Client: The target is poly(A) polymerase from Clostridia: MKLKKDANLPDFLRTVAQCKDDVYFKTTQGDVLNLKSELSKYIFLAAAASPMDSFLPLGYIECTGKEDEELLNEYICQM

The starting nanobody, numbered sequentially along its chain, is: QVQLVESGGGLVQAGGSLRLSCAASGRTSSINIMGWFRQAPGKERESVAAIDLRLGIIHYADSVKGRFTISRDNSKNTVYLQMNSLKPEDTAVYYCAADDERRTSTDGEPDYWGQGTQVTVSS

This is the structural model for those sequences.
């Protein structure tokens, strides 16, 4: 699942915190961030705020729970 | 299993400096993020700094920006927290924490914690 380019990232992370299962941000270069972690979520925000980094376009959201996918749908690009 | 061991805490006068170290041992190959939390008596634990061990992406809490520096030595599985211009408000137990990219956590806590090291800043 791809994040929308204009997604409100702090709001997205608040919604992730309400998910039942883990929600991962992964890249094709092998990065894995558990977005529910109080440690990893700040790295995600710092990476997204970097002026020289295209981190978000290189990655995708992976939900492990079906109900959690529905909570996150408003932040995800539709096909 | 991963163990985190902090060192470098102690007593220092306001305006002084300390350097904390956190060494990770055990099955460390999937540790991707390390960082520091602190807890003062009667207060909630708070994030201080974090570093992504692969990319070097860094986060600081606003209260420590410009005074604290996090760094890493990947060859030793160790991160450091250089604390400069210390204030009495920085007095706390400082905890190392780490996330493991292979572990599942649904409670929001870091995957591993150290034992903590006391930092005391006298006025």
């Amino acid at each position: 699942m791809k994040l929308k380019k204009d997604a409100n990232l702090p709001d997205f992370l608040r919604t992730v915190a309400q998910c039942k299962d883990d929600v991962y941000f992964k890249t094709t270069q092998g990065d894995v961030l558990n977005l529910k972690s109080e440690l990893s979520k700040y790295i995600f925000l710092a990476a997204a705020a970097s002026p020289m980094d295209s981190f978000l376009p290189l990655g995708y959201i992976e939900c492990t729970g079906k109900e959690d996918e529905e909570l996150l749908n408003e932040y995800i690009c539709q096909m | 299993q991963v163990q985190l061991v902090e060192s470098g805490g102690g007593l220092v006068q306001a305006g002084g400096s300390l350097r904390l170290s956190c060494a990770a041992s055990g099955r460390t190959s999937s540790i991707n993020i390390m960082g520091w939390f602190r807890q003062a008596p009667g207060k909630e634990r708070e994030s201080v700094a974090a570093i992504d061990l692969r990319l070097g992406i860094i986060h600081y809490a606003d209260s420590v920006k410009g005074r604290f520096t996090i760094s890493r030595d990947n060859s030793k599985n160790t991160v450091y927290l250089q604390m400069n211009s210390l204030k009495p408000e920085d007095t706390a137990v400082y905890y190392c924490a780490a996330d493991d990219e292979r572990r599942t956590s649904t409670d929001g806590e870091p995957d591993y914690w150290g034992q903590g090291t006391q930092v005391t800043v006298s006025s």

Consultant: All structures and outcomes here are computed predictions, with no experiment to confirm them.

Client: What does I33V do to the binder?

Consultant: It makes binding more likely, by the model, so this mutant becomes the incumbent, the design that further mutations build on. In CDR1, I33 rests against the target's L33, L39, S40 and I43, while valine keeps only L39 and I43. The smaller side chain may fit this hydrophobic patch more comfortably, though the contacts alone don't explain the gain.

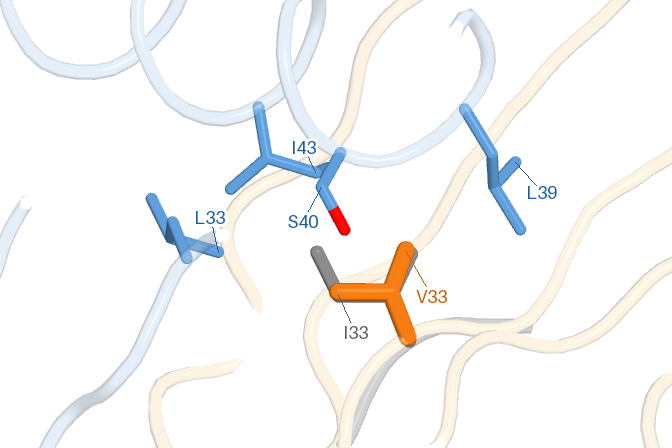
Binder mutation I33V beside target L33, L39, S40 and I43, with the old side chain gray, the new one orange and target residues blue. Dashes in these pictures mark polar contacts in a single prediction; the description keeps to bonds found in a majority of the models.

Client: What about L55W/D99W?

Consultant: That mutant is far less likely to bind, by the model. Binder L55 only grazes target D31 and F55, but D99 in CDR3 hydrogen-bonds to target S37 and S40 and lies against L39. Tryptophan plausibly disrupts that polar site, but the mutant has no reliable pose, and neither mutation is isolated.

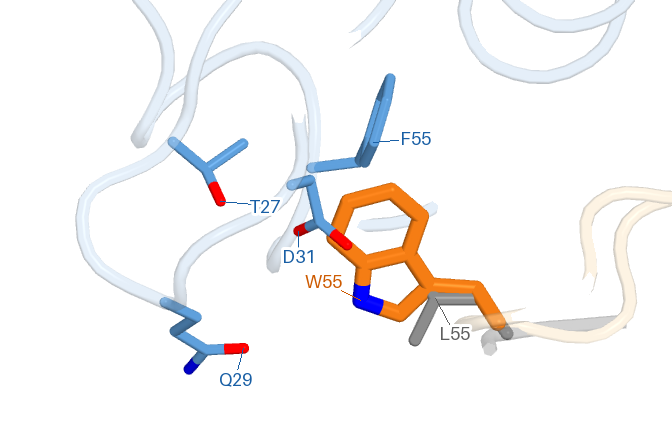
L55W laid onto the incumbent's pose, near target T27, Q29, D31 and F55.

Client: And D99E alone?

Consultant: By the model, binding becomes far less likely. Glutamate still hydrogen-bonds to target S40 and reaches the L39 backbone, but the bond to S37 goes, as does binder T106's backbone bond to target K36. With the charge unchanged, I infer that the extra length sits poorly in this version of the binder.

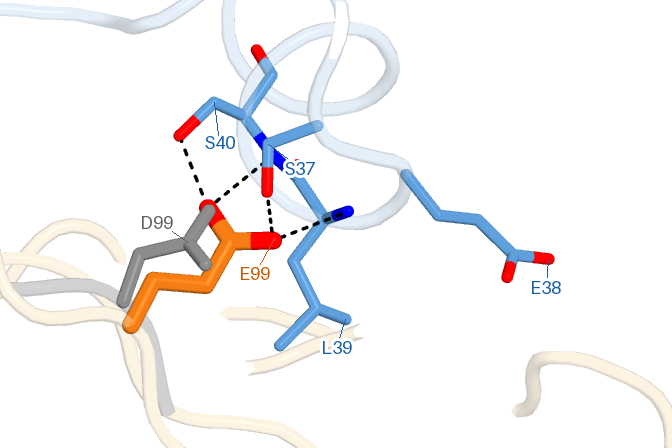
D99E with target S37, E38, L39 and S40.

Client: How does R54L/I58W/D99W fare?

Consultant: It is far less likely to bind, by the model, and cannot be placed with confidence. Leucine cannot keep binder R54's salt bridge to target D31, and tryptophan replaces both the hydrogen-bonding D99 and I58, which only brushes target A46. Both mutants carrying D99W lose their pose, which casts suspicion on it without isolating it.

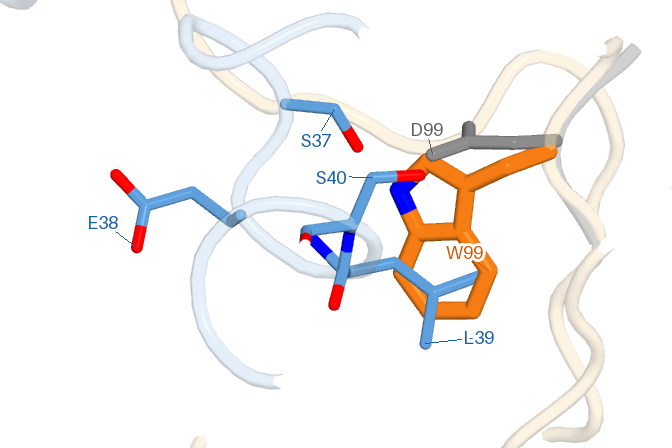
D99W laid onto the incumbent's pose, beside target S37, E38, L39 and S40.

Client: What happens with I51L/R54K/I57S?

Consultant: The model makes this CDR2 mutant less likely to bind. Position 51 skims target I43 either way. Lysine trades the salt bridge with target D31 for a hydrogen bond to the G30 backbone, and serine gives up most of I57's packing against target I43, A46 and A47. Binder V33 also loses I43. Either the lost charge pair or the thinner hydrophobic cover could be responsible.

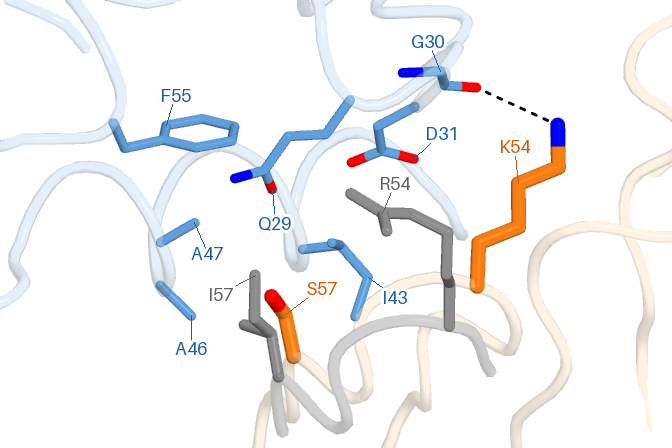
I57S and R54K among target residues including G30, D31, I43, A46 and A47.

Client: And V33I/I58A/D99E?

Consultant: Less likely to bind than the incumbent, by the model. Isoleucine at 33 regains target S40, and position 58 stays marginal. E99 again bonds to target L39 and S40 without the hydrogen bond to S37, while binder I57 loses target I43 and T106 loses K36. The result fits the earlier single comparisons at 33 and 99.

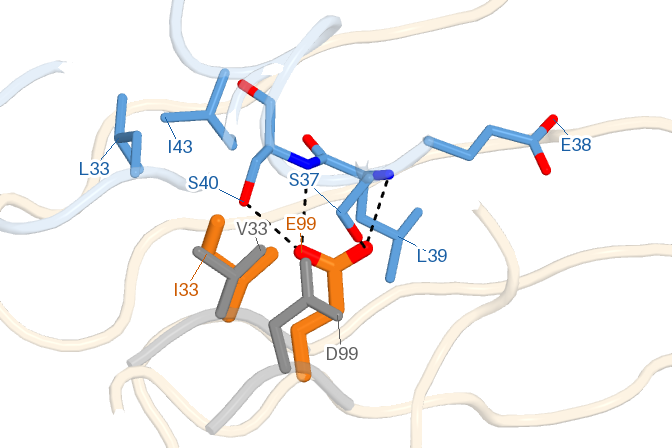
D99E and V33I with target L33, S37, E38, L39, S40 and I43.

Client: What does I58L do?

Consultant: It leaves binding about as likely, by the model, so the incumbent still carries only I33V. Both side chains make just glancing contact with target A46, which suggests there is little here for a similar residue to change.

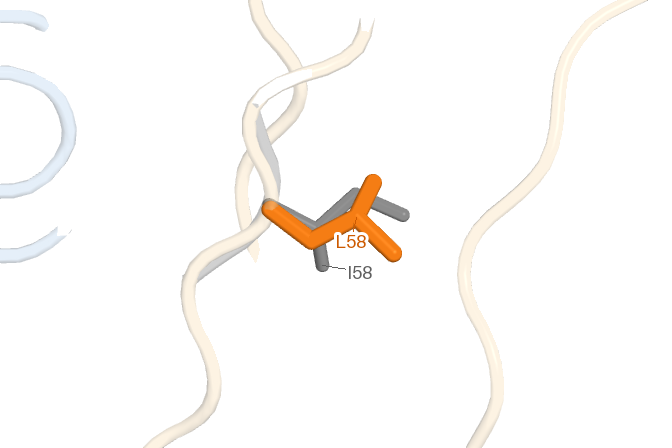
I58L, with no target residue close enough to be drawn.

Client: How about I51P?

Consultant: The model rates it far less likely to bind. Binder I51 hardly reaches target I43, so lost contact is a poor explanation, and the mutant yields no dependable pose. Proline removes a backbone hydrogen-bond donor and restricts the chain, so it may distort the structure supporting CDR2.

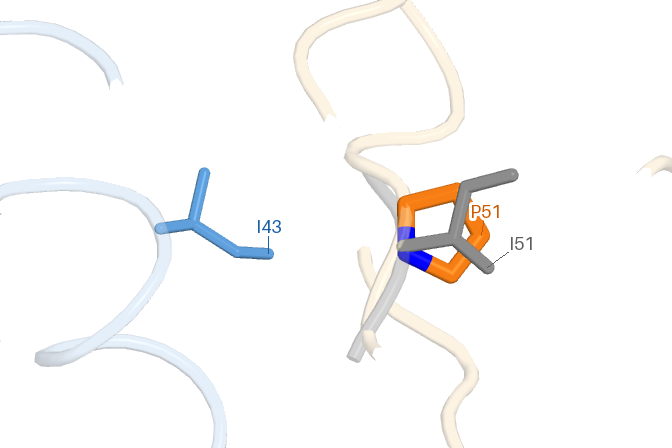
I51P near target I43.

Client: What comes of I57M/T106D/G108D?

Consultant: Binding is less likely, by the model. Methionine keeps target A47 but loses I43 and A46. In CDR3, D106 drops the backbone bond to target K36 and sits near target D21, while D108 keeps its backbone bond to target E38 but brings a like charge close to it. Repulsion and poorer packing may both contribute.

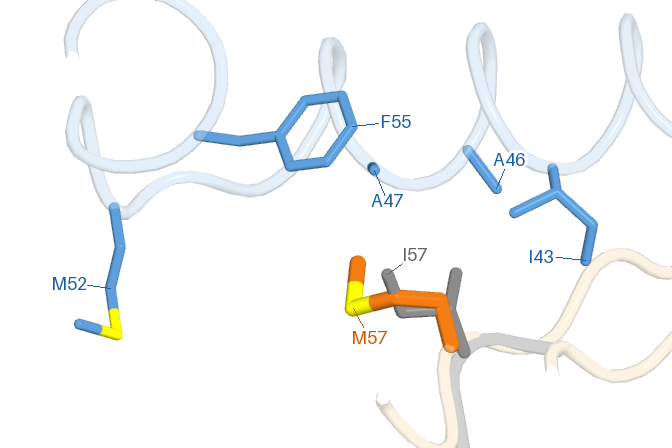
I57M with target I43, A46, A47, M52 and F55.

Client: And N32D/V33I/S105I?

Consultant: This mutant is less likely to bind, by the model. Binder position 32 loses its hydrogen bond to the target's V32 backbone, and I33 adds contact with S40. Position 105 exchanges backbone bonds to target D22 and N34 for packing against N34 and S37. The binder's R54 salt bridge and D99's bond to the S40 backbone also go, so the cost may be spread over several polar contacts.

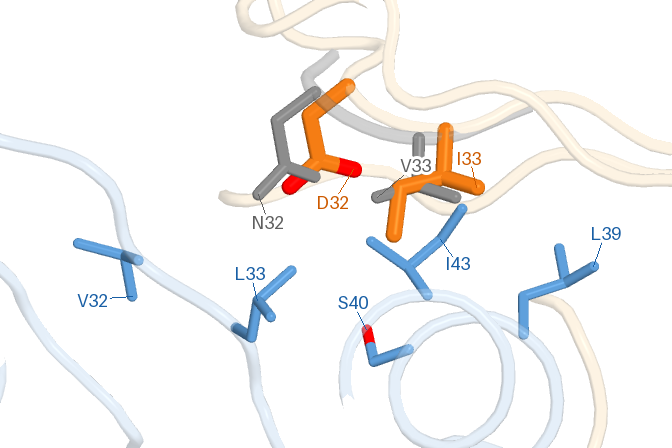
V33I and N32D beside target V32, L33, L39, S40 and I43.

Client: What does N32D do by itself?

Consultant: It is enough to make binding less likely, by the model. The hydrogen bond to target V32 disappears again, along with binder E101's packing on that residue. Asparagine's amide can donate to a backbone carbonyl and aspartate cannot, so the position probably needs a donor.

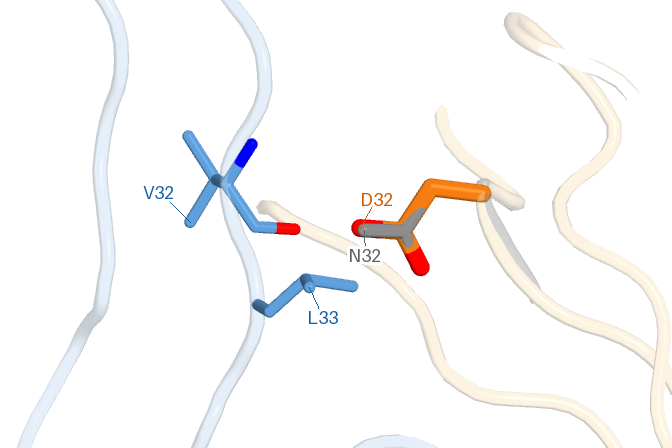
N32D with target V32 and L33.

Client: How does T106N compare?

Consultant: It is about as likely to bind, by the model, and is not kept. Binder T106 touches target D21 and bonds through its backbone to K36. Asparagine makes no lasting contact, though binder S105 gains a hydrogen bond to target D22. The K36 bond thus looks dispensable, and its loss is a weak explanation for earlier setbacks.

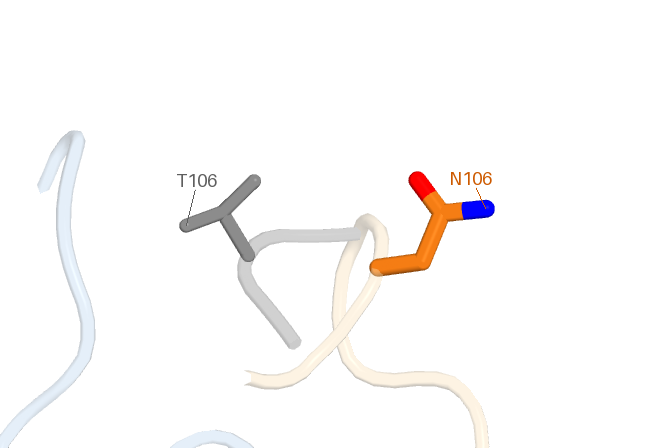
T106N, with the old binder laid onto the new pose and no target residue close enough to be drawn.

Client: And G108Q?

Consultant: The model's likelihood of binding is essentially unchanged, and glycine stays. The backbone-to-backbone bond with target E38 survives, and glutamine adds contact with A17 to no evident benefit. A main-chain contact like this can apparently tolerate a larger neutral side chain.

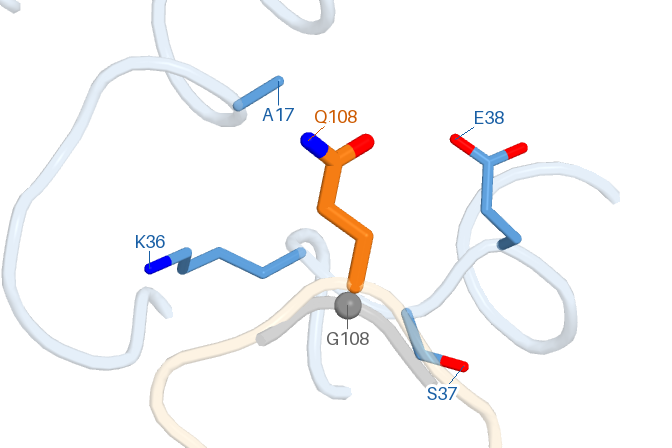
G108Q near target A17, K36, S37 and E38.

Client: What about A98R/R103K?

Consultant: That pair comes out less likely to bind, by the model. Position 98 stays at the fringe of target L39. Where R103 only grazed target Y24, lysine bonds through its backbone to D22 and lies against N34 and S37. Other contacts appear too, but binder N32 and D99 lose their bonds to the target backbone, and D52 loses target I43. The new contacts seem not to repay those losses.

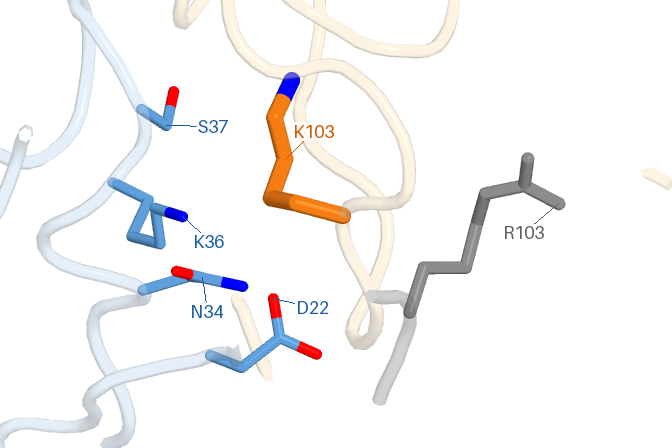
R103K, with the old binder laid onto the new pose, beside target D22, N34, K36 and S37.

Client: How does L55R/E101Y fare?

Consultant: It is more likely to bind, by the model, and becomes the incumbent. Where leucine scarcely met target D31 and F55, arginine packs against both, forms a salt bridge with D31 and hydrogen-bonds to Q29. Tyrosine keeps position 101 against target V32. Binder R54 adds contacts with target Q29 and G30, and I57 with F55, while T106 loses its own. Arginine's reach and charge offer a plausible reason, but tyrosine's share cannot be separated.

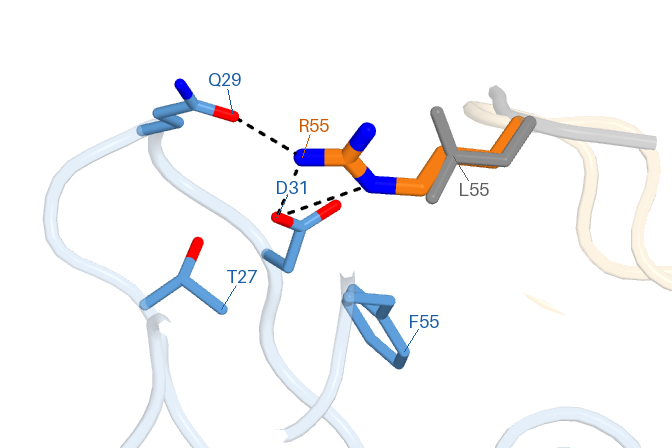
L55R with target T27, Q29, D31 and F55.

Client: And D52Y/I58T/D99E?

Consultant: By the model, this mutant is more likely to bind than the new incumbent, and all three mutations are kept. Binder D52 packed only against target I43. Tyrosine spans D31, L33, I43 and F55, and hydrogen-bonds to D31 and the V32 backbone. T58 remains peripheral. E99 loses the hydrogen bond to target S37 but bonds to the S40 side chain and the backbones of E38, L39 and S40. Smaller contacts shift too, with binder Y101 gaining target Y24 and S47 losing Y42.

Since D99E alone was strongly unfavorable, its effect may depend on its surroundings, or the other changes may outweigh its cost. Tyrosine looks well suited, covering hydrophobic surface and removing an acid near target D31, but no mutant isolates it.

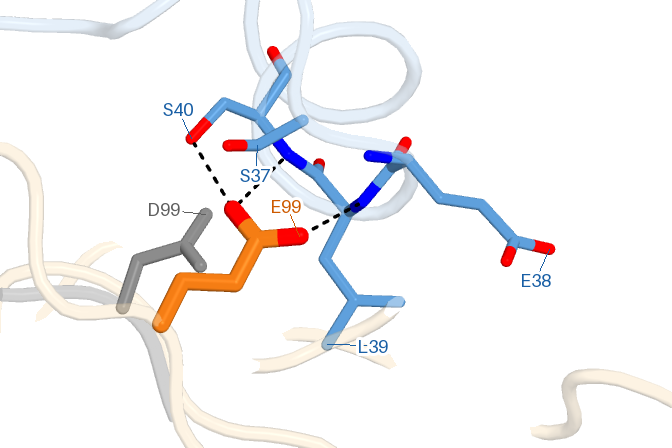
D99E beside target S37, E38, L39 and S40.

Client: Which design is best overall?

Consultant: The one carrying I33V/D52Y/L55R/I58T/D99E/E101Y. By the model, it is far more likely to bind than the starting nanobody, and its predicted interface is confident. Its sequence is: QVQLVESGGGLVQAGGSLRLSCAASGRTSSINVMGWFRQAPGKERESVAAIYLRRGITHYADSVKGRFTISRDNSKNTVYLQMNSLKPEDTAVYYCAAEDYRRTSTDGEPDYWGQGTQVTVSS

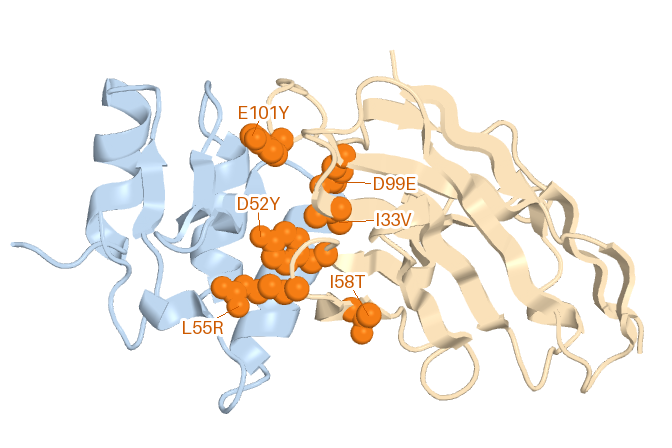
The whole final complex, with the target pale blue, the binder pale orange and side chains that differ from the start as orange spheres.

Client: So what does this target want from a binder?

Consultant: The predictions favor hydrophobic cover for target L39, I43, A47 and F55, supplied by a compact V33, an aromatic Y52 and a branched I57, with binder F37, A50 and P110 also meeting L39. Around target D31, they favor long positive side chains and hydrogen-bond donors, as in binder R54, R55 and Y52, although that evidence comes from combined mutations.

They also favor partners for the target's exposed backbone: an amide at binder 32 for V32, the main chain of 108 for E38, and an acid at 99 for the stretch around S40. Aspartate is preferred there in the earlier setting, and glutamate appears in a favored design only alongside the other changes.

Binder positions 58, 106 and 108 tolerate some neutral substitutions. The predictions argue against proline at 51 and aspartate at 32 and, less directly, against tryptophan at 99, serine or methionine at 57, and new acids facing target D21 or E38.